# Fitting a minibinder to an Atribacterota metallopeptidase

The surface this binder covers is a largely hydrophobic patch of helices and loops, bordered by charged and polar side chains. It belongs to our target, a metallopeptidase family protein from Atribacterota.

The target's sequence: MERDEIMGMVRDILDQLPDHIRENIKNLEFVIEDRPNFEIKRRFRGAMLLGLYQGVPLPKRGPGYTFVLPDRISLFYENLLKVVRDDGEWPRVLKDVILHEIGHYFGFNEMEIRKLMDEMIPETDKGMD

The starting design, a helical minibinder of 81 residues: DTELLIIFIEIMLQVYTHPKAFRIFQKLFKQVVYLQSGNWSKKKKLEIYRKIFKYARQVSKEVPGNKGLEILIRHYGRLIQ

Here is the predicted structure of the unmutated complex.
């Protein structure tokens, strides 16, 4: 999977988000990096990171949060290649990584995100998930 | 179907600037996380569902029209009947 193809999938995933969520992530930069840098590797003790949100979460921003660089979600290309063994799994894996990191942007911690991502809720009166 | 994370992002967007709603939201959120954290009896699950339903309605009074809250109210309201 080439980097341009991955970015196309990222764009498609973001376009499927509810409108007001999309509006609130416009100042959030998505980038593909080959691998975590040394400081990230040290901070996370060499864990296999697929993505990483870096910035000030939306609920914690004060009135002076202007004129700074955009917050960033990094996708780590070499680690993604190690995890995705079947090309058909790319959309699912990328969606999970992106939603996880967007969860941090919206102020949820690691345990909270894992708990929230384990569950789907029926949106309609169908009476099923 | 909607991911529970998306539902809570929808709610967070509306409540994070509303101190009263945010405090009630934190209670709602804690109950949802608590539900996910264990393998509860049917009786205990119903107790948790009732709290989720109650807090979701309370938040919804403070921030009307939130789609995520409507989904939670409908879903857990059905489960406690």
């Amino acid at each position: 999977m080439e980097r341009d193809e991955i970015m196309g999938m990222v764009r498609d995933i973001l376009d499927q988000l509810p409108d007001h969520i999309r509006e609130n992530i416009k100042n959030l930069e998505f980038v593909i990096e080959d691998r975590p840098n040394f400081e990230i590797k040290r901070r996370f003790r060499g864990a296999m990171l697929l993505g990483l949100y870096q910035g000030v979460p939306l609920p914690k921003r004060g009135p002076g949060y202007t004129f700074v660089l955009p917050d960033r979600i990094s996708l780590f290309y070499e680690n993604l290649l190690k995890v995705v063994r079947d090309d058909g799994e790319w959309p699912r894996v990328l969606k999970d990584v992106i939603l996880h990191e967007i969860g941090h942007y919206f102020g949820f911690n690691e345990m909270e995100i894992r708990k929230l991502m384990d569950e789907m809720i029926p949106e309609t009166d169908k009476g099923m998930d | 179907d909607t991911e529970l994370l998306i539902i809570f992002i929808e709610i967070m967007l509306q409540v994070y600037t509303h101190p009263k709603a945010f405090r009630i939201f934190q209670k709602l959120f804690k109950q949802v996380v608590y539900l996910q954290s264990g393998n509860w009896s049917k009786k205990k699950k119903l107790e948790i569902y009732r709290k989720i339903f109650k807090y979701a309605r309370q938040v919804s009074k403070e921030v009307p029209g939130n789609k995520g809250l409507e989904i939670l109210i409908r879903h857990y309201g059905r489960l406690i009947q």

The binder's first helix lies across target Ile21, Leu99, Phe106, Phe108 and Leu116. Its second helix reaches target Glu112 and Lys115, while its N-terminus and fourth helix meet the target loop around Ile121.

All structures and effects on binding here are computed predictions, presumably reasonable but not measured. Each design is made from the best design so far and compared with it.

## Leu5→Met and Leu13→His

Could you tell me whether Leu5→Met with Leu13→His is likely to hurt the interaction with the target? No, the predicted interaction stays about the same.

Both sit in the binder's first helix. Met5 keeps target Leu116 and Met117 and gains Phe108, but gives up Leu99, Gly103 and a backbone hydrogen bond to Leu116. His13 retains the leucine's partners except target Ile21. The starting design remains the best design so far.

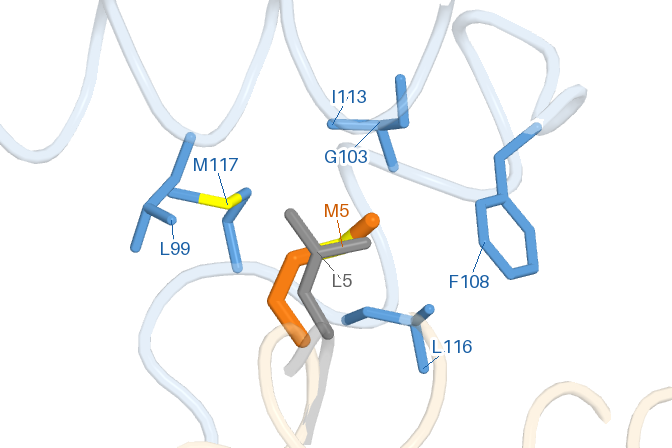
Leu5→Met near target Leu99, Phe108, Leu116 and Met117, with the old side chain gray, the new one orange and target residues blue. In every panel, a dashed line is a polar contact in that particular model; the description keeps to bonds found in a majority of the models.

## Phe8→Met and Gln36→Val

Should Phe8→Met with Gln36→Val be avoided? No, the pair boosts predicted binding.

In the first helix, Phe8 touches target Phe108 and Leu116, whereas Met8 keeps only Leu116. In the second, Val36 keeps target Lys115 and adds Glu119. Nearby, binder Ile9 gains target Phe108, and binder Val33 gains target Met111. A flexible methionine may let the helices settle differently, but we cannot credit either mutation alone. Both are carried forward.

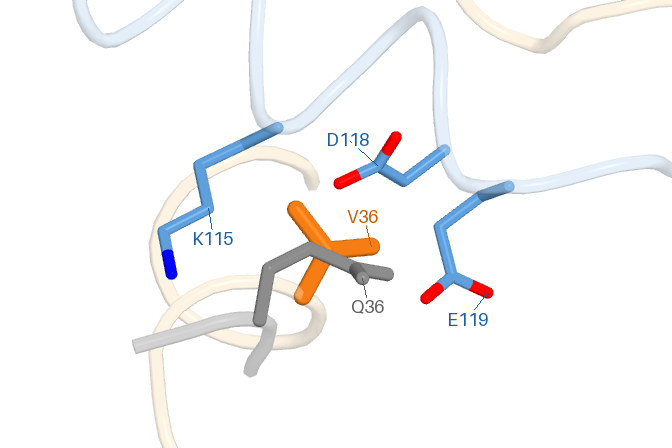
Gln36→Val beside target Lys115, Asp118 and Glu119.

## His75→Tyr and Arg78→Leu

Does His75→Tyr with Arg78→Leu reduce binding to the target? No, modelled binding holds.

On the fourth helix, one ring replaces another against target Ile121 and Pro122. Leu78 rests on target Asp125, which the arginine only grazes, while a few contacts elsewhere slip away. Neither mutation is kept.

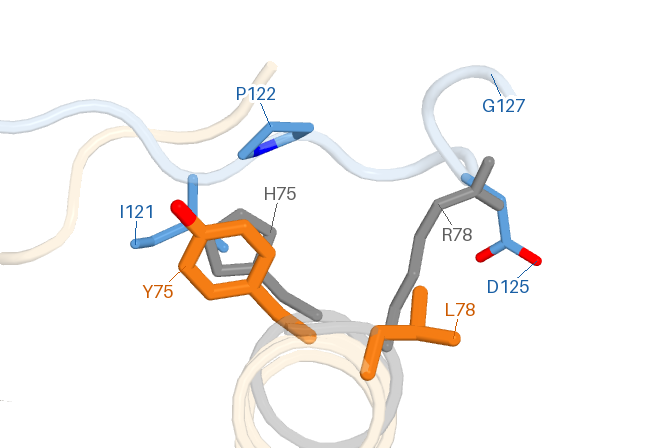
His75→Tyr and Arg78→Leu near target Ile121, Pro122 and Asp125.

## Ile6→Phe

Does the Ile6→Phe design bind more tightly than the best design so far? No, binding is predicted to be weaker.

Ile6, in the first helix, lies against target Pro18 and Ile21. Phenylalanine keeps both and adds Leu17 and Leu99, yet binder Leu13 loses target Ile21. Perhaps the ring nudges the helix out of its seat, so that touching more of the target means fitting it less well. Ile6 stays.

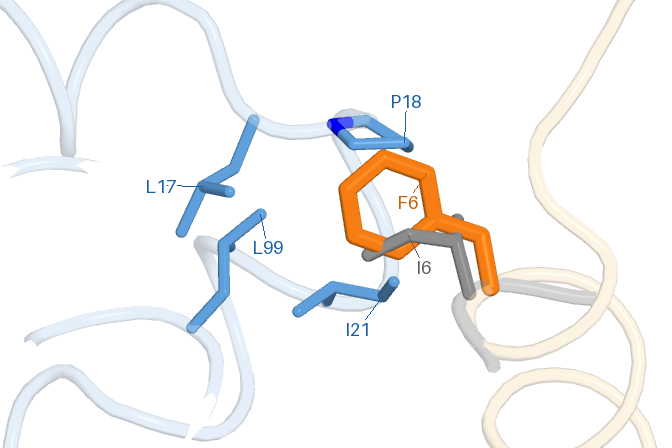
Ile6→Phe among target Leu17, Pro18, Ile21 and Leu99.

## Asp1→Ile

Is the Asp1→Ile design predicted to be the better binder here? No, it is predicted to be worse.

At the binder's N-terminus, aspartate touches target Met120 and Ile121, while isoleucine reaches only Met120. A side chain that branches so near the backbone may fit this loop poorly, despite the hydrophobic neighbors. The mutation is dropped.

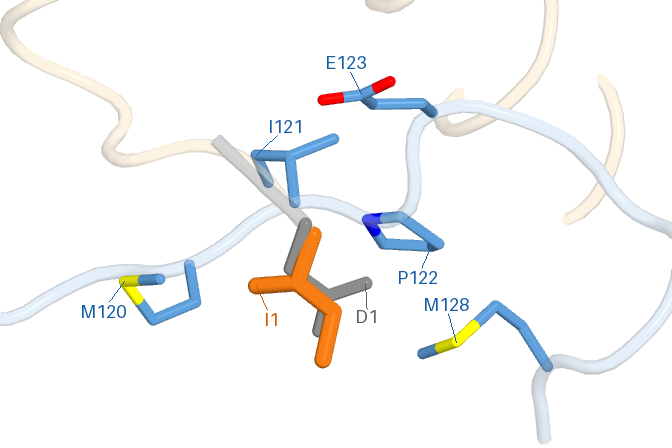
Asp1→Ile by target Met120, Ile121 and Pro122.

## Asp1→Met

Is Asp1→Met likely to hurt the interaction? No, it is expected to stay much the same.

Methionine keeps target Met120 and Ile121 and adds Pro122, but binder Thr2 loses its hydrogen bond to target Glu123, and binder Leu4 loses target Ile121. The aspartate's charge seems dispensable, though with no net gain Asp1 remains.

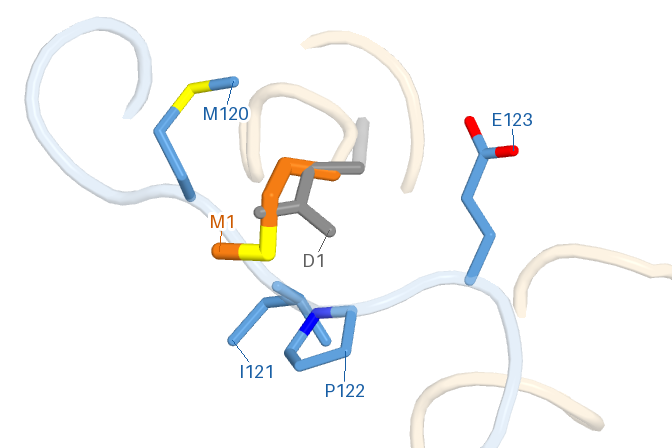
Asp1→Met alongside target Met120 through Glu123.

## Arg78→Lys

Should Arg78→Lys be avoided? Not necessarily; it is predicted to be neutral.

Arginine only brushes target Asp125 and Gly127 from the fourth helix, and lysine just brushes Asp125. Keeping a positive charge at this fringe plausibly changes little. We continue with Arg78.

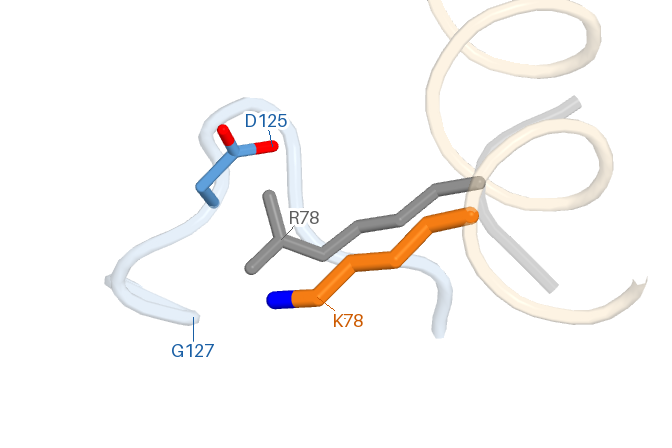
Arg78→Lys near target Asp125 and Gly127.

## Ile9→Lys

Does Ile9→Lys reduce binding to the target? Yes, predicted binding falls sharply.

Ile9 sits in the middle of the first helix, against target Ile21, Phe106 and Phe108. The lysine design cannot be placed reliably on the target, so we have no new contacts to read. The likely cost is burying a charge among hydrophobic side chains that cannot replace the water around it. Ile9 stays.

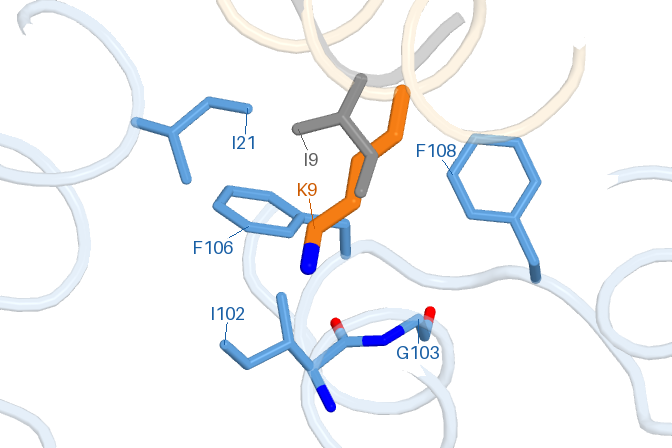
Ile9→Lys, laid onto the earlier design's pose, among target Ile21, Phe106 and Phe108.

## Glu10→Pro

Does the Glu10→Pro design bind more tightly than the best design so far? No, its computed binding is far weaker.

Glu10 lies against target Pro18 and Ile21; with proline, the binder's position becomes uncertain. Proline lacks the backbone amide hydrogen that a helix needs, so it probably distorts the first helix, which carries much of the interface. We keep Glu10.

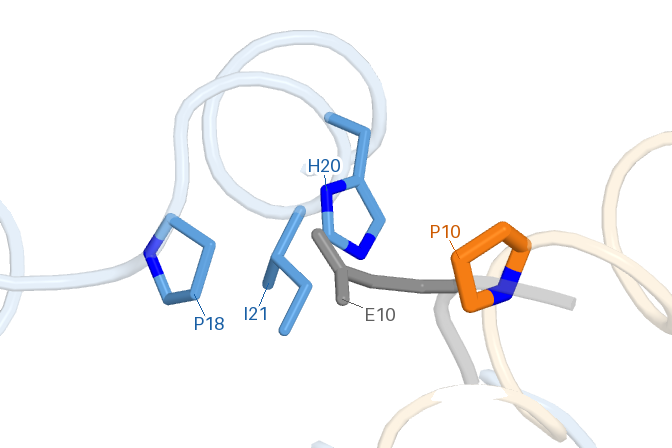
Glu10→Pro beside target Pro18, His20 and Ile21.

## Leu5→Arg

Is the Leu5→Arg design predicted to be the better binder? No, it is predicted to be far worse.

Leu5 nestles against target Phe108, Leu116 and Met117, with a backbone hydrogen bond to Leu116. Arginine yields no trustworthy arrangement of the complex. Since methionine is tolerated here in a paired design, the trouble is probably a long, charged side chain in an oily pocket. Leu5 remains.

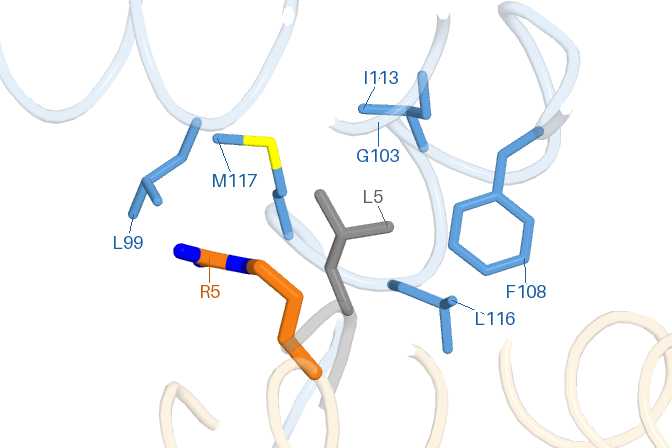
Leu5→Arg among target Leu99, Phe108, Leu116 and Met117.

## Leu13→Ala

Would you expect Leu13→Ala to hurt the interaction? No, it is predicted to help a great deal.

Leu13, in the first helix, touches target Ile21, Asn24 and Phe106. Alanine trades Ile21 for His20, keeps Phe106 and hydrogen-bonds through its backbone to Asn24. Meanwhile binder Ile9 gains target Ile102 and Gly103. A small side chain may let the helix sit closer than leucine or histidine allows. This becomes the best design so far.

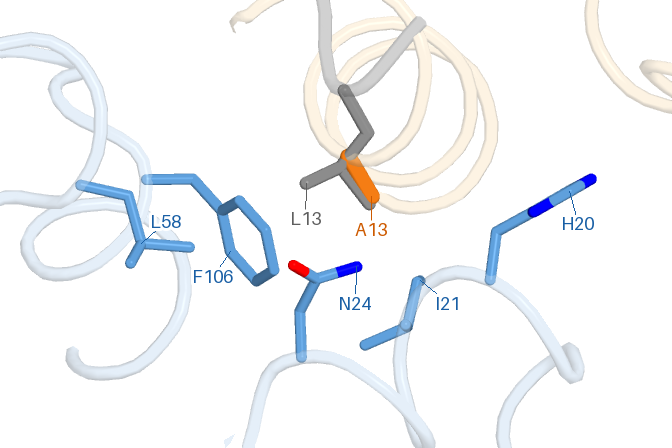
Leu13→Ala facing target His20, Ile21, Asn24 and Phe106.

## Tyr16→Phe

Should Tyr16→Phe be avoided? Not necessarily; the predicted effect is neutral.

Late in the first helix, Tyr16 hydrogen-bonds to target Asn24 and leans on Leu58 and Pro59. Without the hydroxyl, the ring still meets Asn24 and Leu58 but loses the bond and Pro59. That bond apparently adds little. Tyr16 is retained.

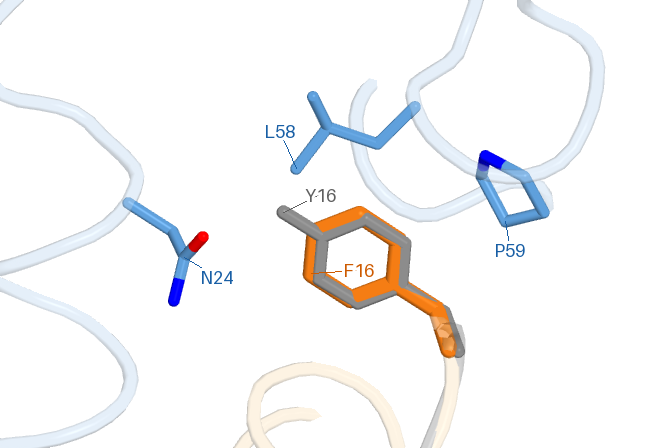
Tyr16→Phe beside target Asn24, Leu58 and Pro59.

## Phe25→Tyr

Does Phe25→Tyr reduce binding? No, binding is expected to hold.

Phe25 rests on target Phe108 from the second helix, and the more polar tyrosine hardly reaches it. Binder Leu5 and Met8 pick up contact with that same target ring, which may compensate. The mutation is not carried forward.

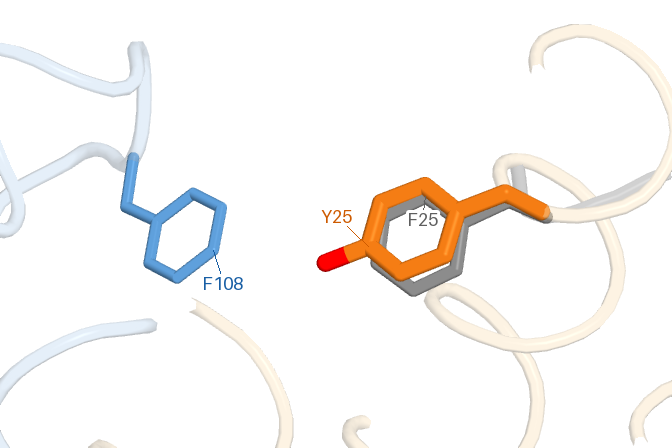
Phe25→Tyr next to target Phe108.

## Met12→Tyr

Does the Met12→Tyr design bind more tightly than the best design so far? No, modelled binding is weaker.

Met12, in the first helix, spans target Pro59, Phe106 and Phe108, and tyrosine loses Phe108. Binder Ile9 also loses target Ile102 and Gly103, and binder Ala13 loses target Phe106. The rigid ring may prop the helix away from the surface. Met12 stays.

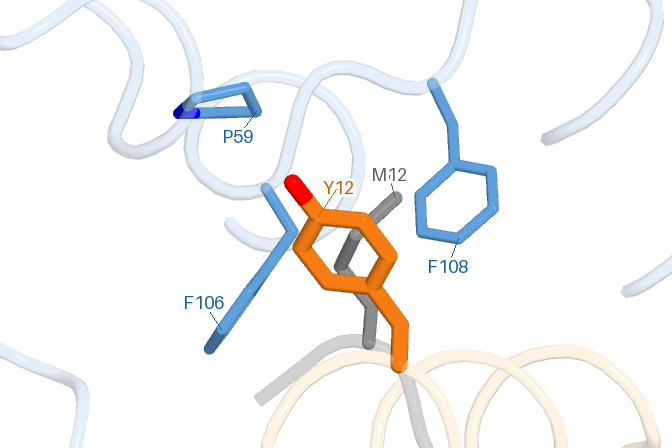
Met12→Tyr among target Pro59, Phe106 and Phe108.

## Met12→Tyr and Tyr16→Phe

Is the design with both Met12→Tyr and Tyr16→Phe predicted to be the better binder? No, it is predicted to be worse.

This time Tyr12 keeps target Phe106 and Phe108 but loses Pro59, while Phe16 leaves target Leu58 and Pro59 and only skims Asn24. Binder Ile9 again loses target Ile102 and Gly103. The single mutations point to Tyr12 as the likely cause. Neither is kept.

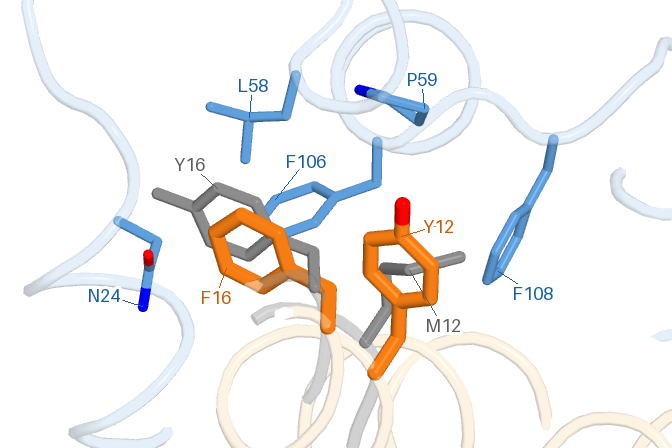
Met12→Tyr and Tyr16→Phe near target Asn24, Pro59, Phe106 and Phe108.

## Phe29→Lys

Could you say whether Phe29→Lys is likely to hurt the interaction? No, it is expected to help.

Phe29, in the second helix, touches target Phe108, Glu112 and Leu116. Lysine gives up Leu116, keeps the other two and forms a salt bridge with Glu112. It plausibly suits this border because its carbon chain can lie against the ring while its charged tip meets the acid. Lys29 joins the best design so far.

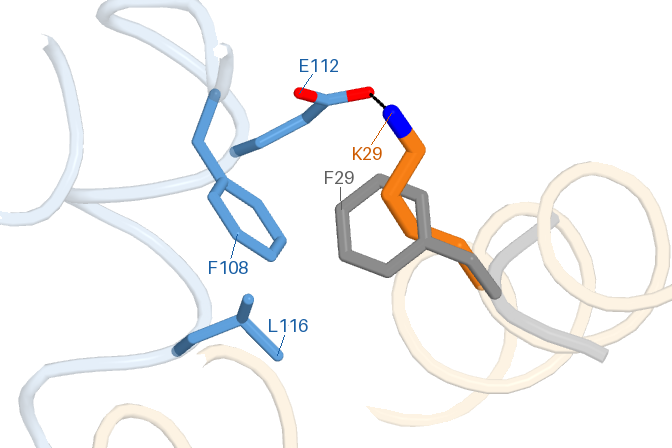
Phe29→Lys beside target Phe108, Glu112 and Leu116.

## Val36→Tyr

Should Val36→Tyr be avoided? Not necessarily; its computed effect is neutral.

Val36 touches target Lys115 and Glu119 from the second helix. Tyrosine keeps only Glu119, and contact with target Lys115 passes from binder Ser37 to binder Val33. This edge seems to accommodate either size, and Val36 remains.

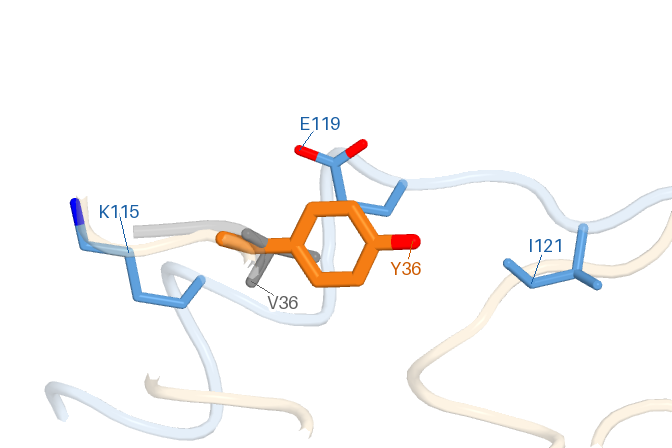
Val36→Tyr near target Lys115, Glu119 and Ile121.

## Leu5→Ala and Arg74→Lys

Does Leu5→Ala with Arg74→Lys reduce binding? No, predicted binding holds.

Ala5 loses target Leu99 and Ile113, keeps Leu116 and Met117, and gains a backbone hydrogen bond to Leu116. On the fourth helix, Lys74 loses the arginine's hydrogen bond to the backbone of target Glu123 and finds no lasting partner. The new bond may offset the losses, though we cannot separate the two mutations' effects. Neither is kept.

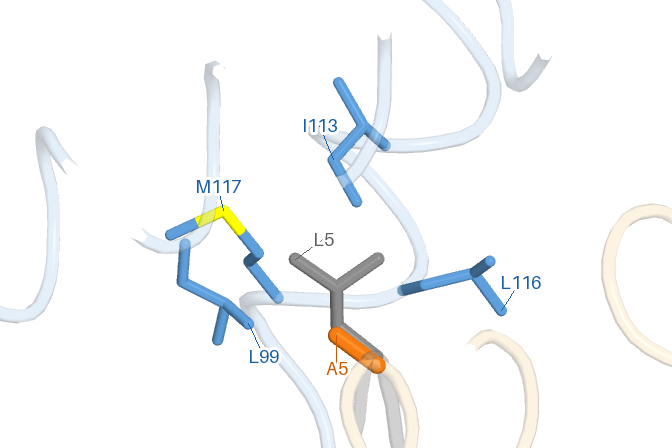
Leu5→Ala among target Leu99, Ile113, Leu116 and Met117.

## Tyr16→His

Does the Tyr16→His design bind more tightly than the best design so far? No, predicted binding is essentially unchanged.

Histidine keeps target Leu58 and Pro59 but loses Asn24, hydrogen bond included. As with phenylalanine, a ring covering part of this patch seems sufficient. Tyr16 stays.

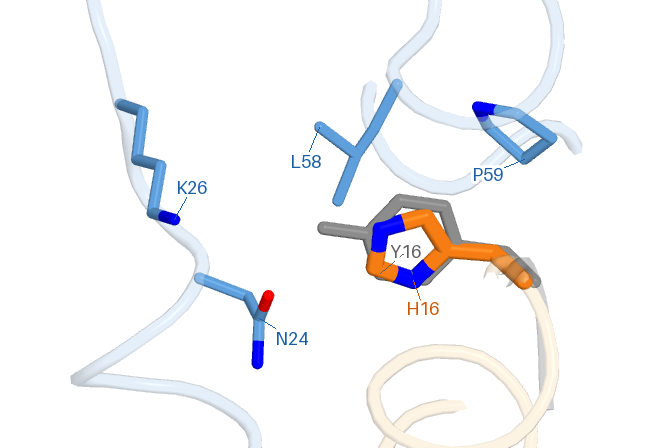
Tyr16→His beside target Asn24, Lys26, Leu58 and Pro59.

## The best design and what the target wants

The best design overall carries Phe8→Met, Leu13→Ala, Phe29→Lys and Gln36→Val. It is predicted to bind far better than the start, and its interface is modelled with confidence.

Its sequence: DTELLIIMIEIMAQVYTHPKAFRIFQKLKKQVVYLVSGNWSKKKKLEIYRKIFKYARQVSKEVPGNKGLEILIRHYGRLIQ

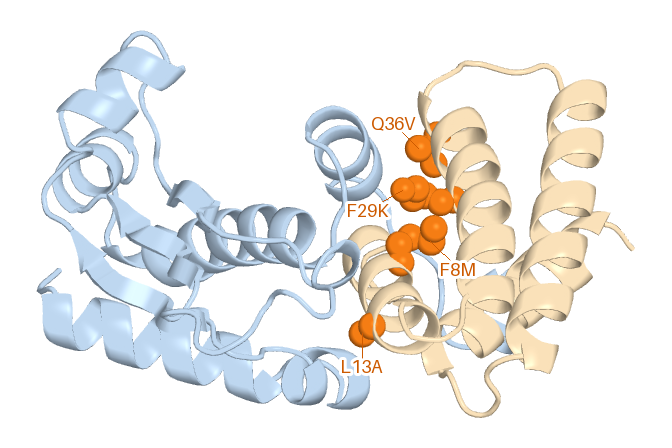
The whole final complex, with the target pale blue, the binder pale orange and side chains that differ from the start as orange spheres.

The predictions favor a binder whose first helix sits close against the target's hydrophobic patch. Binder Ile9 lies at the center, against target Ile21, Phe106 and Phe108, with flexible Met12 beside it. Position 5 suits a nonpolar side chain: leucine serves, and methionine and alanine are tolerated in paired mutations. Position 13 favors a small one, with alanine giving the largest predicted gain.

On the second helix, the predictions favor lysine at 29, where it can pair with target Glu112. Val36 and the first helix's Met8 are favored together, their separate shares unknown. Binder positions 16, 25, 74, 75 and 78 tolerate the replacements tried without gaining from them.

What the predictions disfavor most is a positive charge at binder position 5 or 9, or proline at 10. Phenylalanine at 6, tyrosine at 12 and isoleucine at 1 also cost predicted binding. The favored design has an unbroken helix with a compact nonpolar face, and a positive charge at the border where the target offers a partner.